# Fitting a nanobody to a bacterial DUF2914 domain

An exposed β-sheet poses a mixed chemical problem. Its oily side chains favor burial, while its charged groups and free backbone edges need new partners when water is pushed aside. The site on our target, a bacterial DUF2914 domain-containing protein, has all of these close together.

Every structure and outcome here comes from a computer prediction, with nothing measured in an assay.

Target sequence: MIILTGEQMFTIIGSMAIEIDEPIKVGAVFSRGEVRPVWFSWKGRQVKIKETAFTWKSREGRAVILHFSVTDGQGLYEVCYNKESLGWRITKSEEQ

Starting nanobody: QVQLVESGGALVQPGGSLRLSCAASGFTQRILFMRWYRQAPGKEREWVAGMAVRYGITSYEDSVKGRFTISRDDARNTVYLQMNSLKPEDTAVYYCNVLTSDNYWGQGTQVTVSS

Predicted structure:
Amino acid sequence: MIILTGEQMFTIIGSMAIEIDEPIKVGAVFSRGEVRPVWFSWKGRQVKIKETAFTWKSREGRAVILHFSVTDGQGLYEVCYNKESLGWRITKSEEQ
Amino acid sequence: QVQLVESGGALVQPGGSLRLSCAASGFTQRILFMRWYRQAPGKEREWVAGMAVRYGITSYEDSVKGRFTISRDDARNTVYLQMNSLKPEDTAVYYCNVLTSDNYWGQGTQVTVSS
């Protein structure tokens, strides 16, 4: 299935997509019900978030999941926060 | 040198549609995100829609979800904002934003929704 815009949503090379879904440690600011991640640790390194490009929400059952598309100035990452379990996960990484 | 040029802003009646364009040129760094913001008189600039370029993932501010669509034409290095079912509260200057290691902003294009 191909999304109609952007450069590509599928790799033509592979027929299997491996989704990242790993717990991570995140330093975040919580203020008035708002959540803003400022760094995270993943695979033994710390990524300092230069900017959150945008956010969006989803639900898994009754759990609200906050998604953050972020950059450290070099790459793109998606991290998410489960408001029920209070856990953070990484779901996308554009590594070199 | 980097340039972002918006176009397509106009005066339209409520219920109408517009398509904004943002032509990007001169980028030598990899573009990570392409975004649209807007600023109404007396208000702070607010995010409207965004795209994570590598993955083609899009997201929208709640008040425009279902009415606005962000898209990209890779061949023309251009990002679009299709705006349908326009309302008076959509009146604003609309800005294109490109995020690499730095933020780049266009000059803005005025959208006015009024009878």

Numbering runs sequentially along each chain and follows no antibody scheme.

At the start, all three of the binder's recognition loops, or CDRs, meet the target. In CDR1, F33 covers a patch around target F54 and L76, while R35 pairs with target E51. CDR2 reaches target K92 and E94, and CDR3 lies by target K50 and E51. Each round applies script-chosen mutations to the running best and is compared with it.

## Round 1: position 33

Q: What happens with F to Y at position 33, in CDR1?

A: Computed binding stays about level, and the starting design remains the running best. Tyrosine keeps most of phenylalanine's packing, including against target F54 and L76, and adds hydrogen bonds to target S69 and the V70 backbone. Those bonds may only repay the cost of stripping water from the hydroxyl.

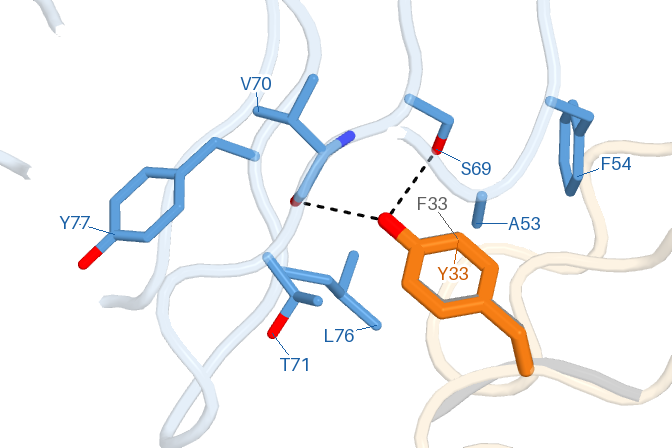
F to Y at position 33, with the old side chain gray, the new one orange, and target residues including F54, S69 and V70 blue. These views use one predicted model apiece and draw its polar contacts as dashes; a bond that most other predictions lack is treated as absent in the text.

## Round 2: positions 30, 33 and 54

Q: What about combining R to H at position 30 and F to M at position 33, in CDR1, with R to T at position 54, in CDR2?

A: Predicted affinity is far lower, and the set is dropped. Both arginines form salt bridges with target E94, so the mutations remove that charge pairing along with the aromatic ring of binder F33. The variant cannot be placed reliably, and the effects cannot be separated.

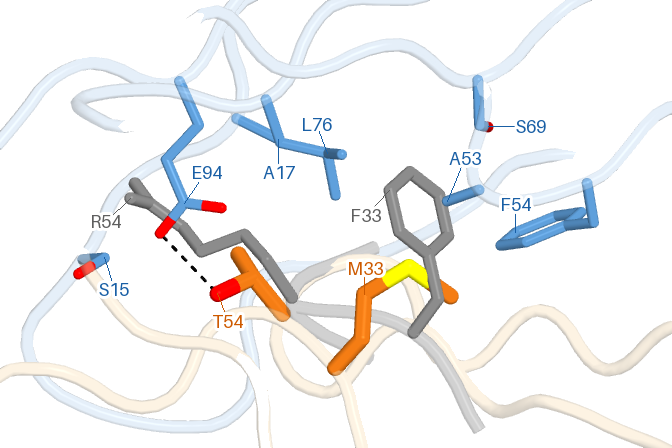
F to M at position 33 and R to T at position 54, with target F54, L76 and E94.

## Round 3: position 52

Q: How does A to G at position 52, in CDR2, fare?

A: Computed binding goes down sharply, so alanine stays. Its methyl group only grazes target F54 and L76, which hardly explains so large a loss. Glycine may loosen the loop, though the variant has no dependable bound structure to check.

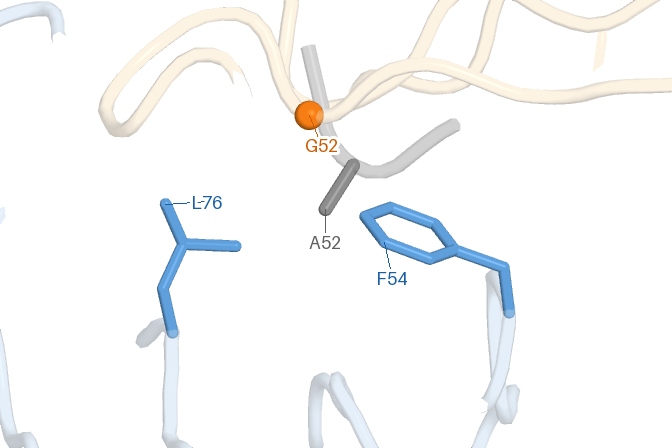
A to G at position 52, beside target F54 and L76.

## Round 4: position 35

Q: What does R to L at position 35, in CDR1, do?

A: The mutation is predicted to be severely damaging and is discarded. Arginine makes a salt bridge with target E51, rests against target A53 and hydrogen bonds to its backbone. Leucine can supply neither polar interaction, which probably explains why the model no longer settles on a binding arrangement.

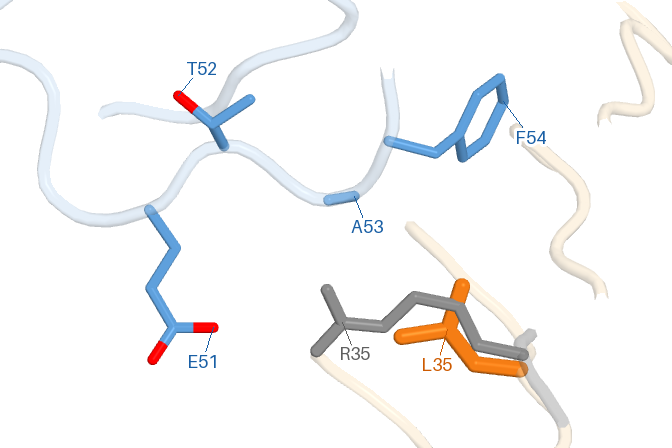
R to L at position 35, with target E51, T52, A53 and F54.

## Round 5: positions 30, 35 and 102

Q: What if R to L at position 35 comes with R to K at position 30 and, in CDR3, D to K at position 102?

A: This design is much less likely to bind, by the model, and is set aside. Its placement is uncertain. Lysine keeps the charge at position 30 but reverses it at 102, where aspartate pairs with target K50. Given round 4, losing binder R35 could be enough to account for the drop.

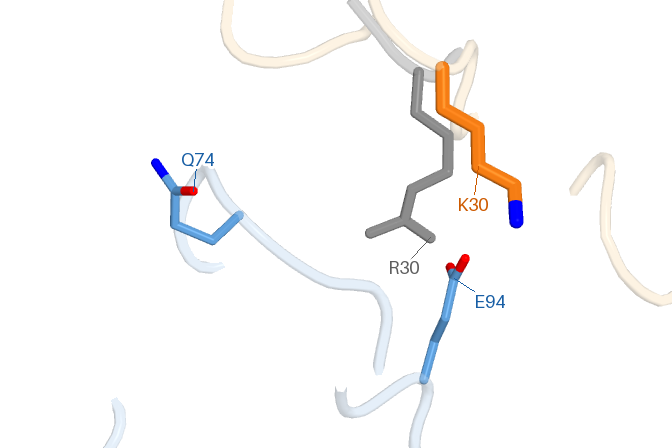
R to K at position 30, laid onto the earlier design's pose, with target Q74 and E94.

## Round 6: positions 35, 51 and 56

Q: What follows from R to K at position 35, plus M to I at position 51 and G to F at position 56 in CDR2?

A: The trio comes out far behind in the prediction, with no trustworthy pose, and is not kept. Lysine retains the charge but may miss arginine's combined hold on target E51 and A53. The other mutations could also contribute, although binder M51 only brushes target F54, and binder G56 only skims target M9.

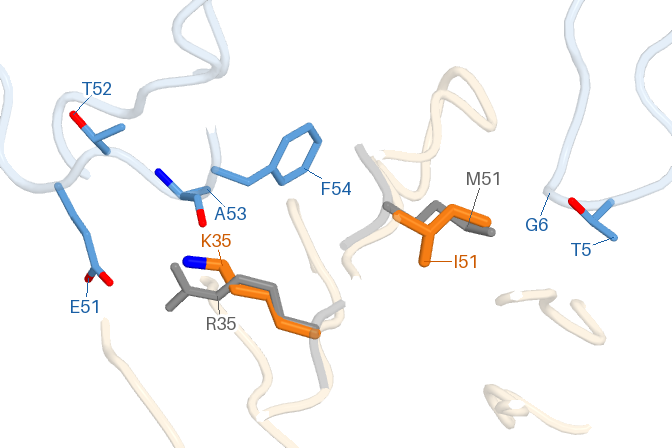
R to K at position 35 and M to I at position 51, laid onto the earlier design's pose, with target E51, A53 and F54.

## Round 7: position 32

Q: What is the effect of L to A at position 32, in CDR1?

A: Predicted affinity is lower, so leucine stays. It makes only glancing contact with target T71, Q74, G75 and L76, yet alanine leaves the docking uncertain. Perhaps leucine's bulk supports the loop beside binder F33.

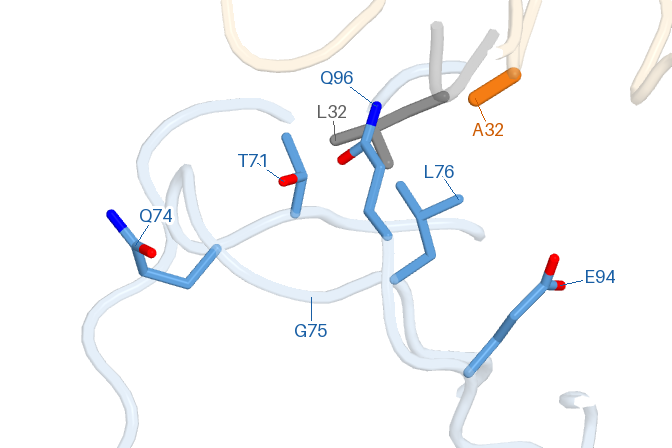
L to A at position 32, near target T71, Q74, G75 and L76.

## Round 8: positions 55, 56 and 59

Q: How does CDR2 take Y to L at position 55, G to A at position 56 and S to Q at position 59?

A: Computed binding goes up, making this the new running best. Tyrosine lies against target L76 and K92 and bonds to the S93 backbone. In a shifted pose, leucine instead nestles among target A17, L76, Y77, S93 and E94. Position 56 trades a faint contact with target M9 for one with S15. Glutamine keeps serine's packing against target F54 and W56 but loses its bond to the T55 backbone.

Binder L32 also settles against target L76, and binder I57 against target F54 and E78. Better overall packing may outweigh the lost bonds, but no single mutation can take the credit.

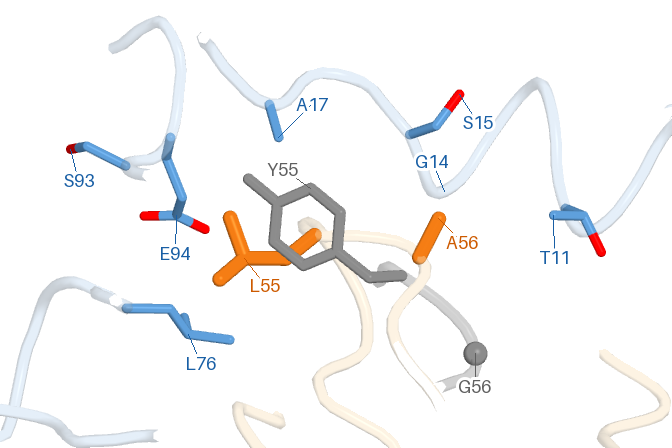
Y to L at position 55 and G to A at position 56, with target S15, A17, L76, S93 and E94.

## Round 9: position 58

Q: Where does T to I at position 58, in CDR2, leave the design?

A: The swap is predicted to be tolerated, without a gain, and the running best stands. Neither side chain holds a lasting contact with the target. A new contact between binder M34 and target F10 brings no evident benefit.

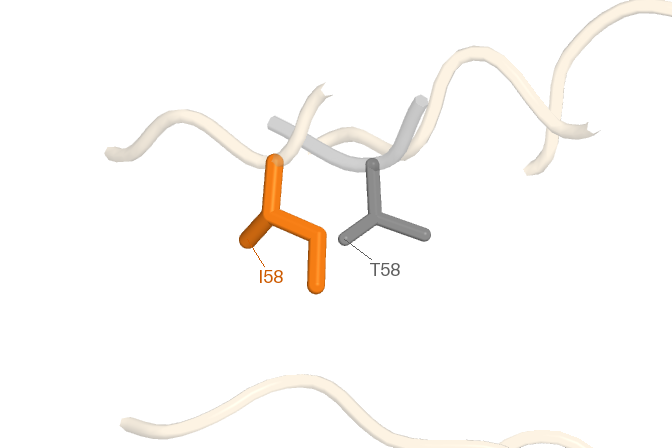
T to I at position 58, with no target residue close enough to draw.

## Round 10: position 57

Q: And next door, what about I to T at position 57?

A: Predicted affinity is far higher, and threonine joins the running best. Isoleucine presses a hydrocarbon side chain against target F54 and the charged E78 and K92. Threonine gives up the F54 contact but hydrogen bonds to both charged residues, so it probably suits this polar spot better. Nearby, binder R54 gains contact with target I12, and binder L55 with target E78.

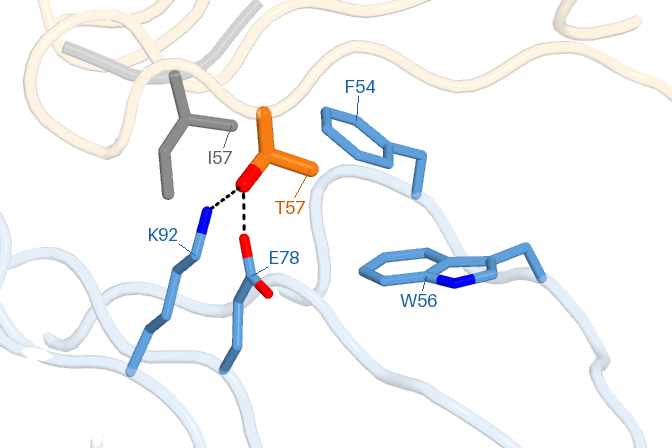
I to T at position 57, with target F54, W56, E78 and K92.

## Round 11: position 59

Q: What comes of Q to I at position 59, in CDR2?

A: Computed binding goes down steeply, and glutamine is retained. Both residues lie against target F54 and W56, but other contacts change. Binder R35 loses its packing and backbone bond with target A53 and meets F54 instead, while binder R54 loses target I12. The branched isoleucine may nudge the interface out of alignment.

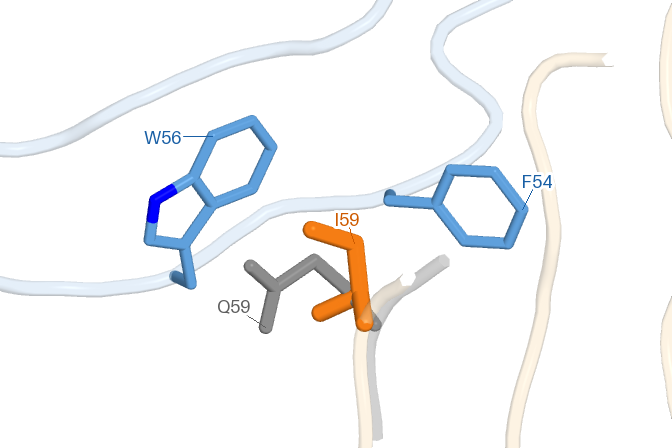
Q to I at position 59, beside target F54 and W56.

## Round 12: position 54

Q: How does the design respond to R to S at position 54, in CDR2?

A: It comes out ahead in the prediction and becomes the running best. Arginine touches target I12 and M16 and forms a salt bridge with E94. Serine loses I12 but still meets M16 and E94, replacing the bridge with a hydrogen bond. A short polar group may satisfy the glutamate without the cost of immobilizing a long side chain.

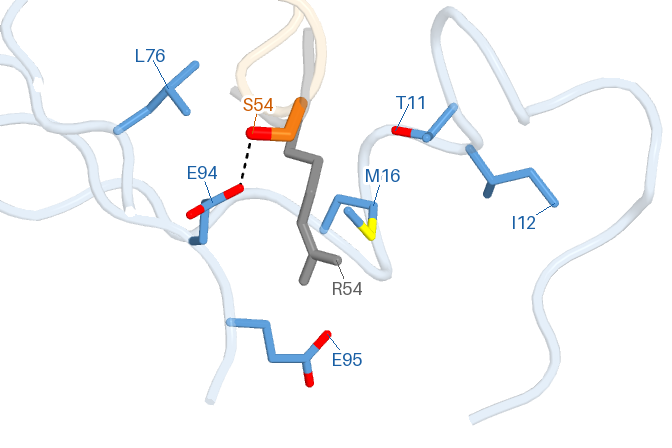
R to S at position 54, with target I12, M16 and E94.

## Round 13: position 101

Q: What does S to A at position 101, in CDR3, bring?

A: Predicted affinity is essentially unchanged, so serine stays. The hydrogen bond to target K50 comes from the binder's backbone and survives the swap. Binder R72 loses contact with target F10, and binder N103 loses its bond to target E51, at no apparent cost.

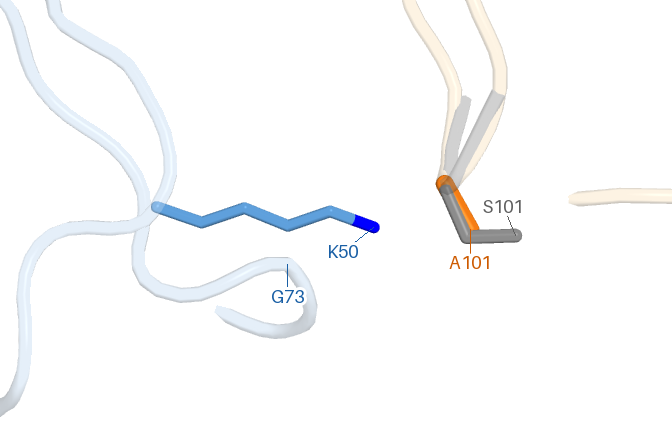
S to A at position 101, with target K50 and G73.

## Round 14: position 101

Q: What about a bulkier mutation, S to I at position 101?

A: The prediction is roughly a tie, leaving the running best in place. The backbone bond to target K50 persists, suggesting that this side chain matters little. Binder V79 gains contact with target F10, while binder N103 again lets go of target E51.

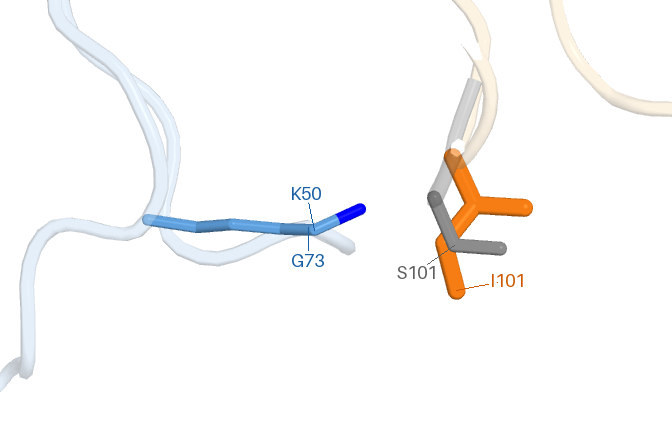
S to I at position 101, with target K50 and G73.

## Round 15: position 32

Q: How does L to M at position 32, in CDR1, compare?

A: Computed binding holds about steady, and leucine is kept. By now it rests against target T71, G73 and L76. Methionine preserves these contacts and adds Q74, while binder F33 loses target V70 and binder R72 loses target F10. Alongside round 7, this suggests that a medium-sized hydrophobic residue suits the position.

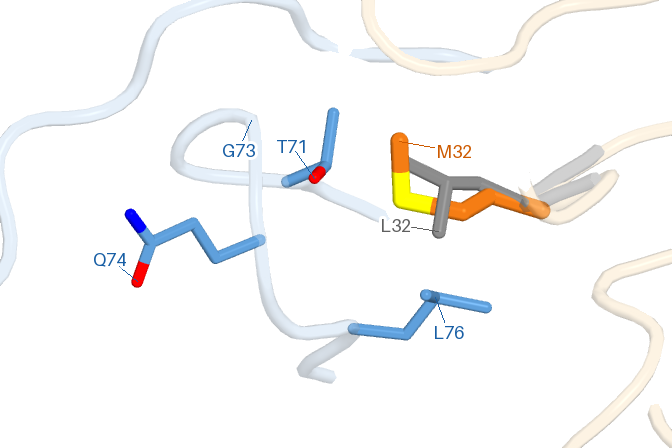
L to M at position 32, with target T71, G73, Q74 and L76.

## Round 16: positions 32, 59 and 103

Q: What happens with L to Y at position 32, Q to S at position 59 and N to S at position 103, one in each CDR?

A: The combination is predicted to be strongly damaging and is dropped. Tyrosine loses target T71, touches G73, Q74 and L76, and bonds to the G73 backbone. Binder S59 still meets target F54 and W56, but binder S103 loses asparagine's bond to target E51. That bond vanishes without penalty in rounds 13 and 14, so the contacts offer no clear culprit.

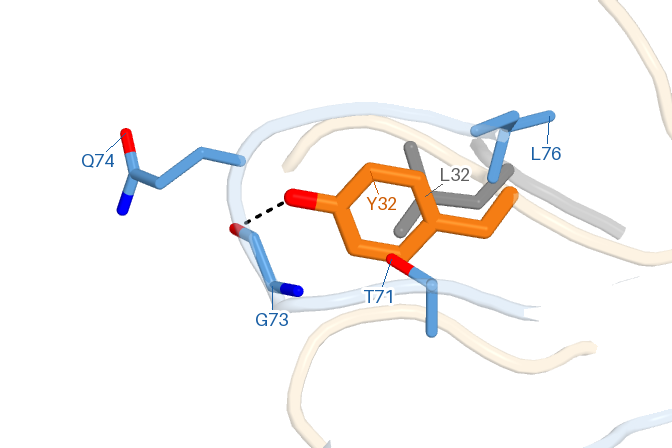
L to Y at position 32, with target T71, G73, Q74 and L76.

## The overall best

The round 12 design finishes far ahead of the start in predicted binding, with a confidently modelled interface. Its mutations all lie in CDR2: R to S at position 54, Y to L at position 55, G to A at position 56, I to T at position 57 and S to Q at position 59.

Final sequence: QVQLVESGGALVQPGGSLRLSCAASGFTQRILFMRWYRQAPGKEREWVAGMAVSLATTQYEDSVKGRFTISRDDARNTVYLQMNSLKPEDTAVYYCNVLTSDNYWGQGTQVTVSS

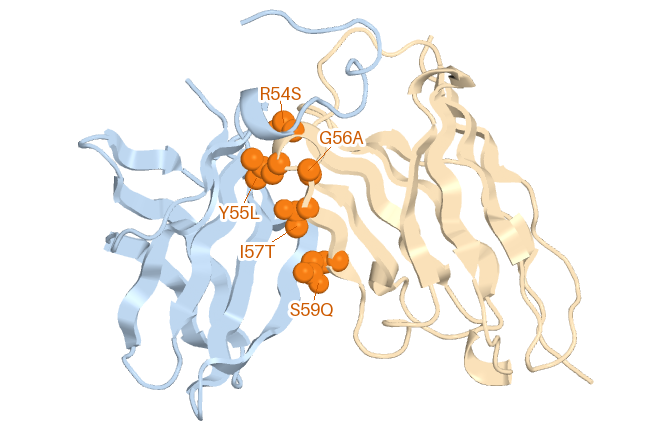
The whole final complex, with the target pale blue, the binder pale orange and side chains that differ from the start as orange spheres.

## What this target wants

The predictions favor an aromatic ring at binder position 33, either phenylalanine or tyrosine, over target F54 and L76. They also favor arginine at binder position 35, engaging target E51 and the A53 backbone, and leucine or methionine at binder position 32.

In CDR2, they favor small hydrogen-bonding residues facing charges: threonine at 57 for target E78 and K92, and serine at 54 for target E94. Binder L55, A56 and Q59 are predicted to be advantageous as a group. Binder positions 58 and 101 accept the substitutions tried.

The single mutations to avoid, by the model, are leucine at 35, glycine at 52, isoleucine at 59 and, less severely, alanine at 32. Overall, computed binding benefits from keeping the hydrophobic patch covered while giving the charges around it polar partners.